Engineer: The target is a bacterial putrescine-binding periplasmic protein: MMMKWLVLLFAVSTGAFAAERTVVVYNWAEYLPDEVIRQFTKETGIRVRYSTFDNNESMYAKVKSLNAGGYDIVVPSAYYVYRMRKENLLAPLDRSRLSNFDKLDPRLLDQAHDPGNVYSVPYLWGSSGIAVDGKRVDPATVKRWADLWRPEFKGKLLLLDDMRDVFGIALKTLGYSANTRNPAEIQAAFEKLRELLPNVKMFNADSPKSAYLAGEVAAGQIWNGEAFMAALEKPSLSYVYPQEGALLWMDNLVIPRNARNVAEAHAFIDFLLRPEIARRISAEIGYSSPNKAAVDAMPPKLRNNRTVNPTAEDLAGAEFQTDVGDAQALYEQYWSRLKAGR

The starting design is a 92-residue minibinder: NDEEANRDFKQLEKMFRRLHRLDLEKYAASPDDDPEEVAEKDASLAAEMAEFSRLVDERVRKHGGGDASPFAKFTIARALTRRGVLQGMEAE

Folding the sequences together gives this model.
């Protein structure tokens, strides 16, 4: 058993003083450069034990199964921060241990999911919007989510394999909130999405950029960081902020209520908040940084890249995804039907 | 197998992301920057780009045999494209 081996190795390698300091981190796959972890350990002597998840639901179930006690830092999306707060799964942050908190963009703080940022620190944020392969489609002709319904896109679109992102397309096209709990609006969005299905070649959340790079689709939905990385390899691929409003998300650093290494968790969070570290994470992962000092310090080519660093005009009409309460089950029922082609 | 190919080429993707960031930082250098620090950064970047190219060649040889899977063939093509991207940036 690996635990027995770790204990044996630890006992052999330690002196009379103290056990090795550790922080246990549970984050999205491919969401933190390995060298950032190595630098933290080199500077502090704190070992990072790093595990990954691929969706909020699995992360949430795991944290609950461990009674909020197996991890020291978890990185949920905003609407799961809200849920986890309401269920008393999170510890309040000690802001006196976060000297770099004031580096964050005030516009991304004090949101509905965590008023006053009592429990959470923004880590990365971004959008889902429209990818257009400029070798196949004139990008100037694609400005709205509604443009995806055009007949020339028959069998040519990618949609993200993500319920809230896909429903958000139709809701925004119909003039509704992406966070609606209204059953009639959700049903209308479902019917609108059924009209889109003939244009959809695939649903993909595993590696959306790969489908665009392989030429399997001509246009569709994508997360901005996937589009940013894809455009490095295929400059004809463009990212469009839809006029009805892009769909925004934010992933946040939180400390589970029964975390064992709280001091080390704060040290790691504060390290990630250093402008040079936050800038490196954004540049290498390809998503937007909530750290204003980091964005201000970016090389001009990255700072002015509107895929990663959108303007206020780009974000007109955009909404952060929020918890939809009891409507979650209704979204899931329609999502299942949509994926089955019914 | 495709799991081993995926691990090997995901490692190269991480290096590509890092090298791209370092190149962006190189072109943002100011005339006021310490010349010795700039030269050290330039040398480090060149060494990492050389290591990336070496690893691309190694992984192409490892996974690129005549019966390479469609997945392996695609990831090899992307690795070669990324090498070309970095070489184009370096030449500029």
């Amino acid at each position: 058993m690996m635990m027995k081996w770790l204990v044996l190795l630890f006992a052999v390698s330690t002196g009379a003083f103290a056990a090795e300091r550790t922080v246990v981190v549970y984050n999205w796959a491919e969401y933190l450069p390995d060298e950032v972890i190595r630098q933290f350990t080199k500077e502090t002597g704190i070992r990072v034990r790093y595990s990954t998840f691929d969706n909020n639901e699995s992360m949430y179930a795991k944290v609950k199964s461990l009674n909020a006690g197996g991890y020291d830092i978890v990185v949920p999306s905003a609407y799961y921060v809200y849920r986890m707060r309401k269920e008393n799964l999170l510890a309040p942050l000690d802001r006196s241990r976060l000297s770099n908190f004031d580096k964050l963009d005030p516009r991304l703080l004090d949101q509905a999911h965590d008023p006053g940022n009592v429990y959470s620190v923004p880590y990365l944020w971004g959008s889902s919007g429209i990818a257009v392969d400029g070798k196949r489609v004139d990008p100037a002709t694609v400005k709205r989510w509604a443009d995806l319904w055009r007949p020339e896109f028959k069998g040519k679109l990618l949609l993200l394999d993500d319920m809230r992102d896909v429903f958000g397309i139709a809701l925004k096209t119909l003039g509704y909130s992406a966070n609606t709990r209204n059953p009639a609006e959700i049903q209308a969005a479902f019917e609108k999405l059924r009209e889109l299905l003939p244009n959809v070649k695939m649903f993909n959340a595993d590696s959306p950029k790969s489908a665009y790079l392989a030429g399997e689709v001509a246009a569709g939905q994508i997360w901005n960081g996937e589009a940013f990385m894809a455009a490095l390899e295929k400059p004809s691929l463009s990212y469009v902020y839809p006029q009805e409003g892009a769909l925004l998300w934010m992933d946040n650093l939180v400390i589970p209520r029964n975390a064992r290494n709280v001091a080390e968790a704060h040290a790691f969070i504060d390290f990630l908040l250093r402008p040079e570290i936050a800038r490196r994470i954004s540049a290498e992962i390809g998503y937007s940084s909530p750290n204003k000092a980091a964005v201000d310090a970016m090389p001009p080519k990255l700072r002015n890249n509107r895929t990663v660093n959108p303007t206020a005009e780009d974000l007109a009409g955009a909404e952060f995804q929020t918890d939809v309460g009891d409507a979650q089950a209704l979204y899931e029922q329609y999502w299942s039907r949509l994926k089955a082609g019914r | 197998n495709d799991e081993e190919a995926n691990r090997d080429f995901k490692q190269l993707e991480k290096m590509f992301r890092r090298l791209h960031r370092l190149d962006l930082e190189k072109y943002a250098a100011s005339p006021d920057d310490d010349p010795e620090e700039v030269a050290e950064k330039d040398a480090s970047l060149a060494a990492e780009m050389a290591e990336f190219s070496r690893l691309v060649d190694e992984r192409v040889r490892k996974h690129g045999g005549g019966d390479a899977s469609p997945f392996a063939k695609f990831t090899i093509a992307r690795a070669l494209t990324r090498r070309g991207v970095l070489q184009g940036m370096e030449a500029e």

Where does it sit?

Analyst: Every structure and outcome here is predicted from a modelled interface, not measured. The site is mostly helical. Binder helix 1 runs from the target's acidic E30, D34 and E35, past M229, L232 and E284, to P299 and K301. Binder helix 3 lies against the target's S210, L213, A214 and E233. Each mutant is compared with the parent, the best design so far.

Engineer: What happens with E25S, F74Y, R78V and R82E together?

Analyst: The mutant comes out far behind in the prediction, with no reliable placement. In the parent, binder F74 rests on target S210 and A214, binder R78 and R82 form salt bridges with target E233, and binder E25 grazes target P299. Removing both positive charges and setting a carboxylate near E233 plausibly hurts, but no single mutation can be blamed.

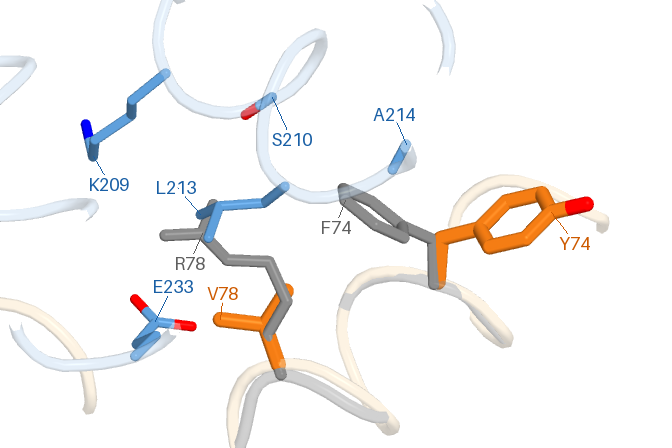
F74Y and R78V on the parent's pose, with old side chains gray, new ones orange, and target K209, S210, L213, A214 and E233 blue. In every panel, a dashed line is a polar contact in that particular model; the description keeps to bonds found in a majority of the models.

Engineer: And L24F alone?

Analyst: It also falls far behind in the prediction. The leucine, on helix 1, fits against target P299 and K301, whereas the mutant has no dependable pose. Both side chains are hydrophobic, so the likely trouble is the ring's size and shape.

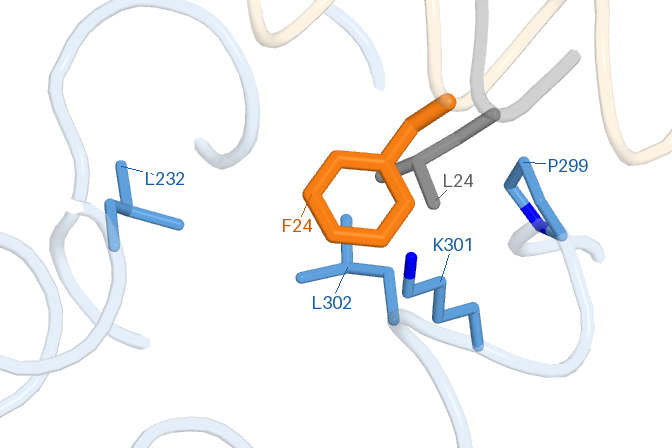
L24F beside target L232, P299, K301 and L302.

Engineer: How does E25L fare?

Analyst: The prediction puts it far behind. The helix 1 glutamate only brushes target P299, yet with leucine the binder cannot be placed with confidence. So faint a contact does not explain the loss.

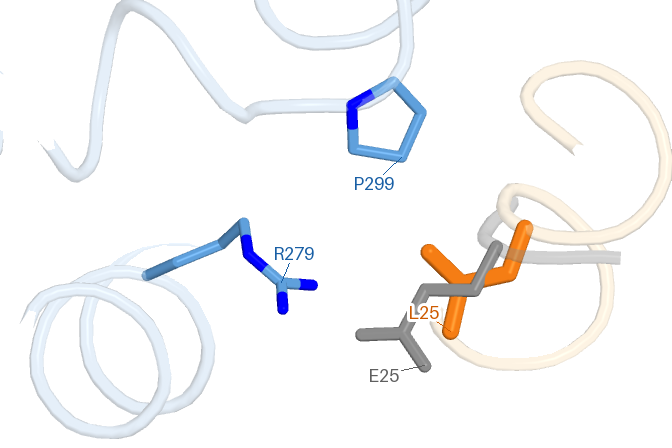
E25L on the parent's pose, near target R279 and P299.

Engineer: What about Y27H?

Analyst: This mutant comes out ahead in the prediction and becomes the parent. Position 27 is on helix 1, but neither tyrosine nor histidine keeps steady contact with the target, so the contacts leave the gain unexplained.

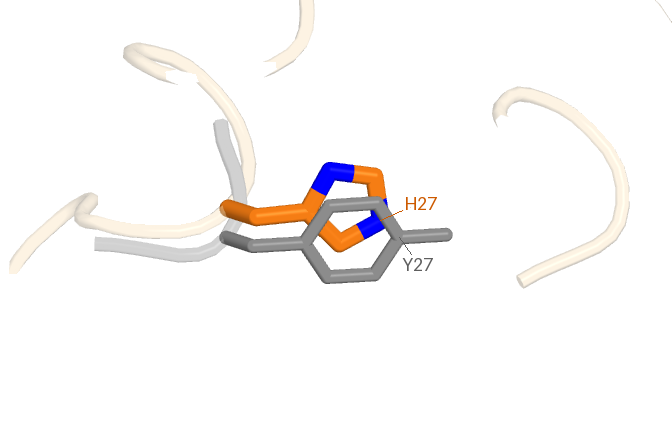
Y27H, with no target residue near enough to draw.

Engineer: What does V85F do?

Analyst: It comes out behind in the prediction. The valine, on helix 3, just reaches target L232. With phenylalanine the binder adopts a different pose, and the ring lies against target R144 and Q243, outside the original site. The added bulk may favor another arrangement over the existing one. Valine stays.

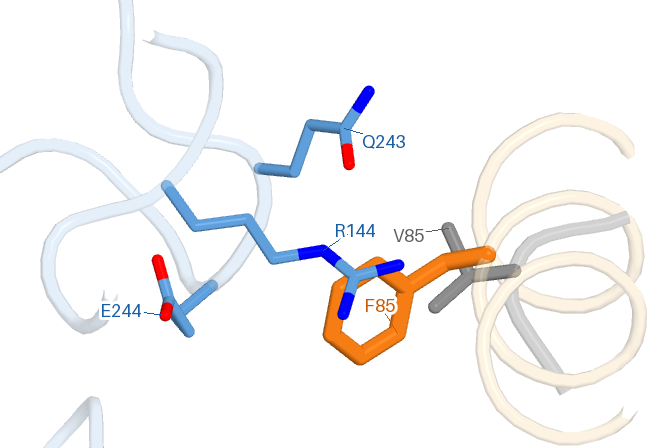
V85F with the parent laid onto the new pose, near target R144, Q243 and E244.

Engineer: And R17T?

Analyst: Far behind in the prediction. Binder R17, on helix 1, lies against target M229 and E284 and hydrogen-bonds to the backbone of E284 and I285, despite the target's positive K209 nearby. The mutant has no trustworthy pose. Short, branched threonine probably cannot span the distance to those partners.

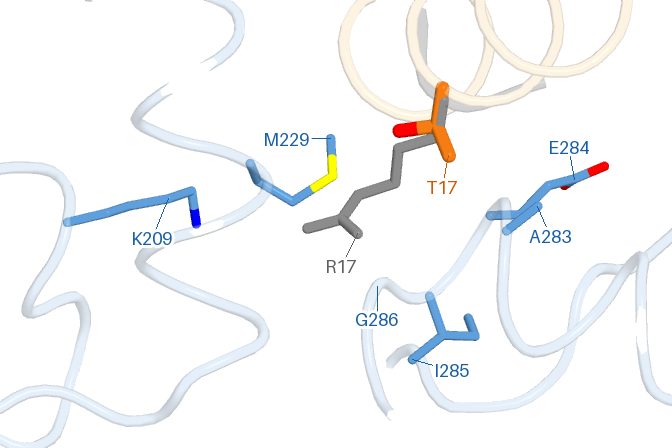
R17T on the parent's pose, among target K209, M229, E284 and I285.

Engineer: Suppose F16H, E25A, F74L and R82V come together.

Analyst: That combination lands far behind in the prediction, without a settled pose. In the parent, binder F16 covers target M229 and L232, F74 covers target S210, L213 and A214, and R82 pairs with target E233, while E25 hardly touches the target. Shrinking both phenylalanines and removing a salt bridge could weaken both helices' hold, though the effects cannot be separated.

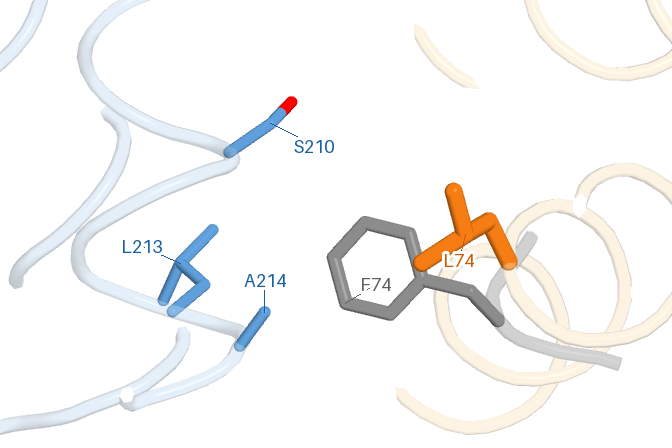
F74L on the parent's pose, against target S210, L213 and A214.

Engineer: What comes of R21Y?

Analyst: It comes out ahead in the prediction and is carried forward with H27. The helix 1 arginine has salt bridges to target E35 and E284, but also sits close to the target's positive R280. Tyrosine keeps the packing against R280 and A283, reaches target P299 and L302, and hydrogen-bonds to target R279. A neutral ring with a hydroxyl seems to suit this partly basic patch well enough to outweigh the lost bridges, even though binder R18 now lies near R280.

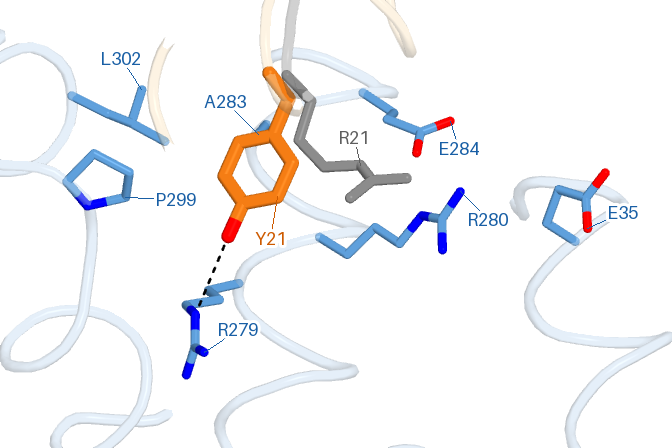
R21Y among target E35, R279, R280, A283, E284, P299 and L302.

Engineer: How about L24Y?

Analyst: The mutant trails far behind in the prediction. Tyrosine keeps target K301 but trades P299 for L302. Binder Y21 also loses P299 and its hydrogen bond to target R279, while picking up target E284. Taken with L24F, this suggests that an aromatic ring fits poorly at position 24 and can disturb its neighbors.

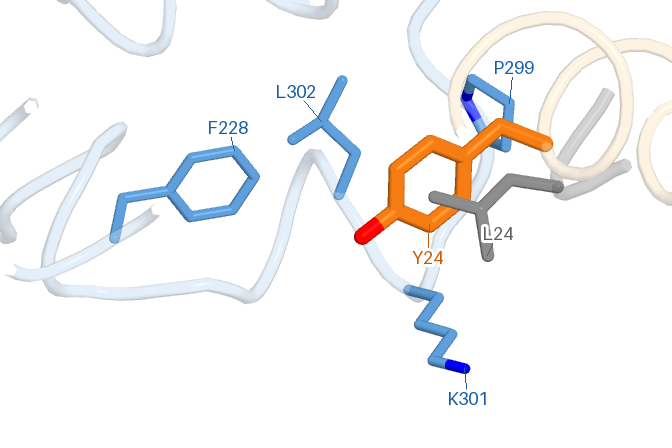
L24Y beside target F228, P299, K301 and L302.

Engineer: What does R17Y give?

Analyst: It comes out about level in the prediction, so arginine stays. Tyrosine gives up the backbone hydrogen bonds, but still lies against target M229 and E284, adds L232, and removes the like charge near target K209. Elsewhere, binder K14 gains packing with target E30, and binder F74 loses target S210. The changes may cancel, with the ring filling space that threonine cannot.

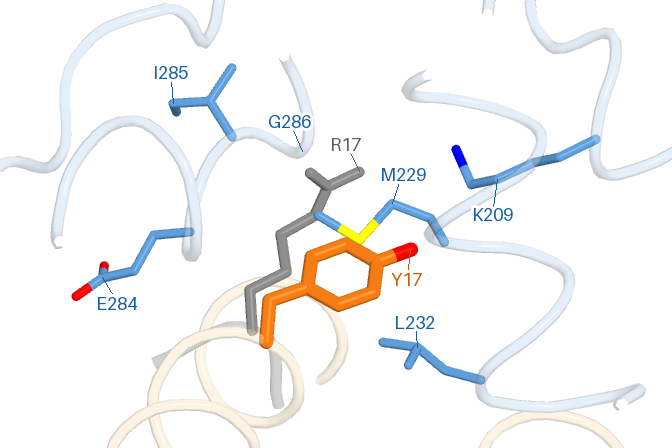
R17Y among target K209, M229, L232, E284 and I285.

Engineer: And R82K?

Analyst: The prediction places it ahead, and K82 joins the parent. On helix 3, both arginine and lysine lie against target E233 and form a salt bridge with it. Lysine's smaller charged tip may fit more comfortably, but the unchanged contacts do not show why it wins.

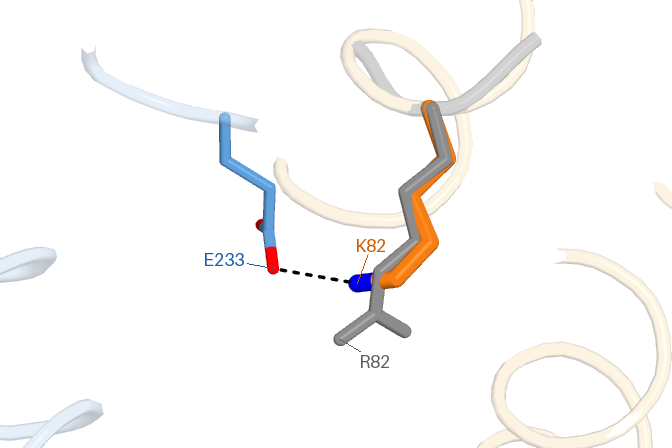
R82K beside target E233.

Engineer: What about R18G, Y21S, E25D and R78F at once?

Analyst: They come out far behind in the prediction, with no convincing placement. Glycine cannot make binder R18's salt bridge to target E35 and tends to loosen helices. Serine lacks Y21's ring, and phenylalanine cannot reproduce R78's hydrogen bond to target S210 or its bridge to E233. Binder E25 has only glancing contacts to lose. Any of several changes could be responsible.

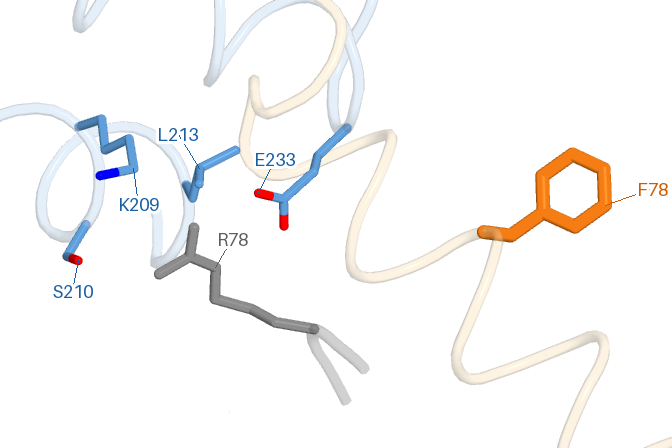
R78F on the parent's pose, near target K209, S210, L213 and E233.

Engineer: And E25K, F74N, R78Q and V85F?

Analyst: Again far behind in the prediction, and the pose is uncertain. Asparagine removes the ring covering target L213 and A214, glutamine removes a charge paired with target E233, and lysine could bring a positive charge near target R279. V85F is unfavorable alone in an earlier parent, but its share here is unknown.

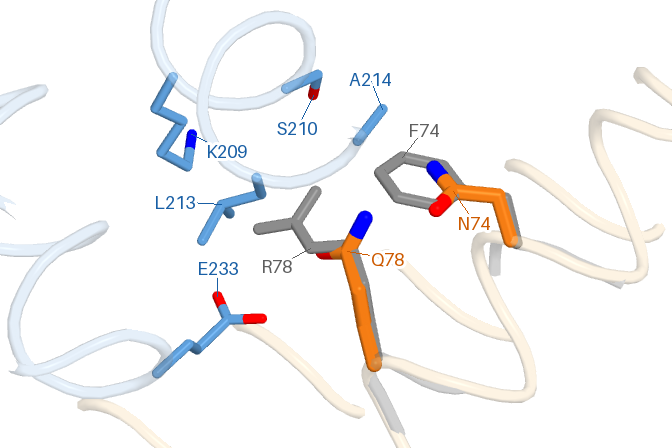
R78Q and F74N on the parent's pose, near target K209, S210, L213, A214 and E233.

Engineer: How does R17F compare?

Analyst: It falls behind in the prediction. Phenylalanine touches target M229 and L232 but loses arginine's backbone hydrogen bonds and its packing with E284. Binder K10 also loses its salt bridge to target E30. Tyrosine keeps E284 and holds level, albeit in an earlier parent, so a long side chain with a polar tip appears to matter here.

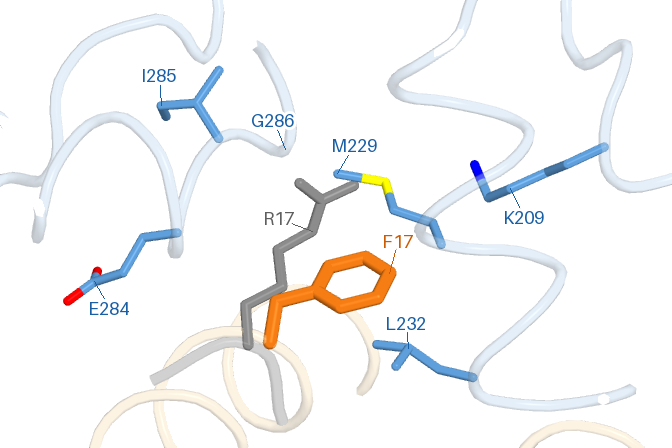
R17F among target K209, M229, L232, E284 and I285.

Engineer: What happens with K82N?

Analyst: This one comes out behind in the prediction. Asparagine still touches target E233 but cannot form the salt bridge that lysine and arginine both make, which suggests that the charge matters. Hydrogen bonds also disappear from binder R17 to the target's I285 backbone and from binder R78 to target S210. Lysine stays.

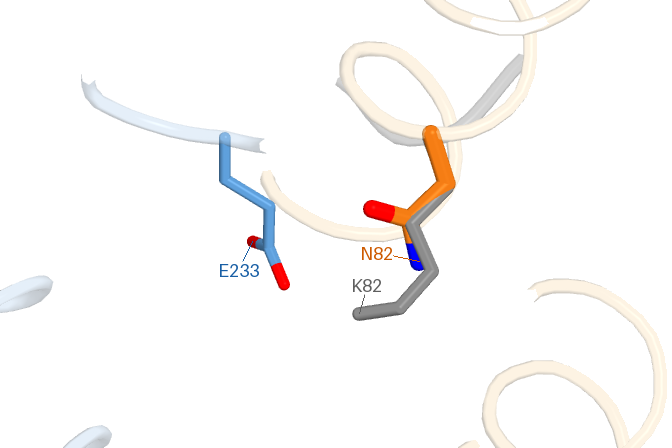
K82N beside target E233.

Engineer: And D23F, E25L, E40R and Q87L together?

Analyst: The mutant comes out ahead in the prediction, and all four are kept. Binder L25 now rests against target P299, which the glutamate only brushes, while binder Y21 gains packing with target R279 and loses P299. Positions 23, 40 and 87, on helices 1, 2 and 3, make no lasting target contact before or after. Leucine against proline is a reasonable hydrophobic match, but E25L alone falls far behind in the starting design. Its companions or the earlier mutations may change its effect, so none gets the credit alone.

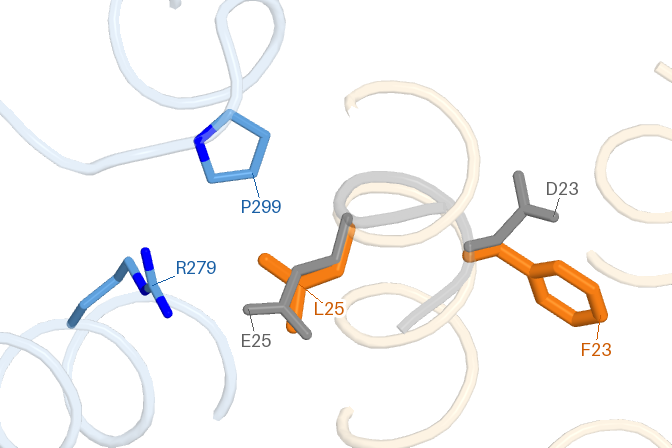
E25L and D23F, with target R279 and P299.

Engineer: Which design is best overall?

Analyst: The one carrying R21Y, D23F, E25L, Y27H, E40R, R82K and Q87L. It comes out far ahead of the start in the prediction, with a confidently modelled interface: NDEEANRDFKQLEKMFRRLHYLFLLKHAASPDDDPEEVARKDASLAAEMAEFSRLVDERVRKHGGGDASPFAKFTIARALTKRGVLLGMEAE

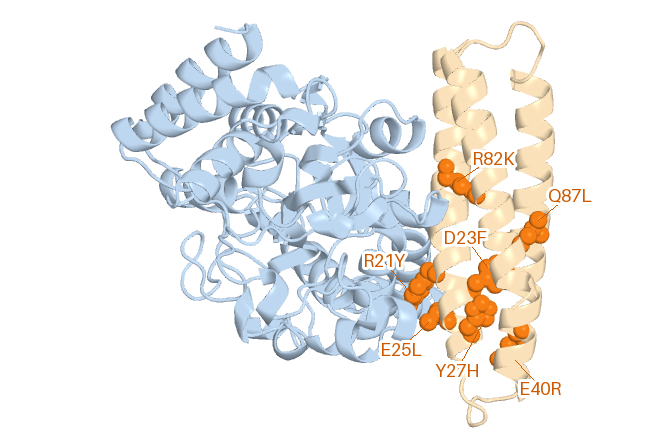
The whole final complex, with the target pale blue, the binder pale orange and side chains that differ from the start as orange spheres.

Engineer: So what does this target want from a binder?

Analyst: The predictions favor positive side chains facing its acidic residues, with closely fitted packing between them. On helix 1, binder K10, K14 and R18 pair with target E30, D34 and E35, while binder F16 and H20 cover target L232, though none is varied alone. Position 17 favors reach and a polar tip, arginine or tyrosine, toward target M229 and E284. Position 21 favors tyrosine over arginine beside target R279 and R280, and position 24 favors leucine against target P299 and K301.

On helix 3, position 82 favors a positive charge at target E233, preferably lysine. Binder F74 on target L213 and A214, and binder R78 at target S210 and E233, look worth keeping, though that evidence comes from combined mutations.

The predictions disfavor aromatic rings at 24, threonine or phenylalanine at 17, phenylalanine at 85, and removing the charges that face E233. Leucine at 25 appears to depend on the surrounding sequence, and histidine at 27 is favored without any steady target contact.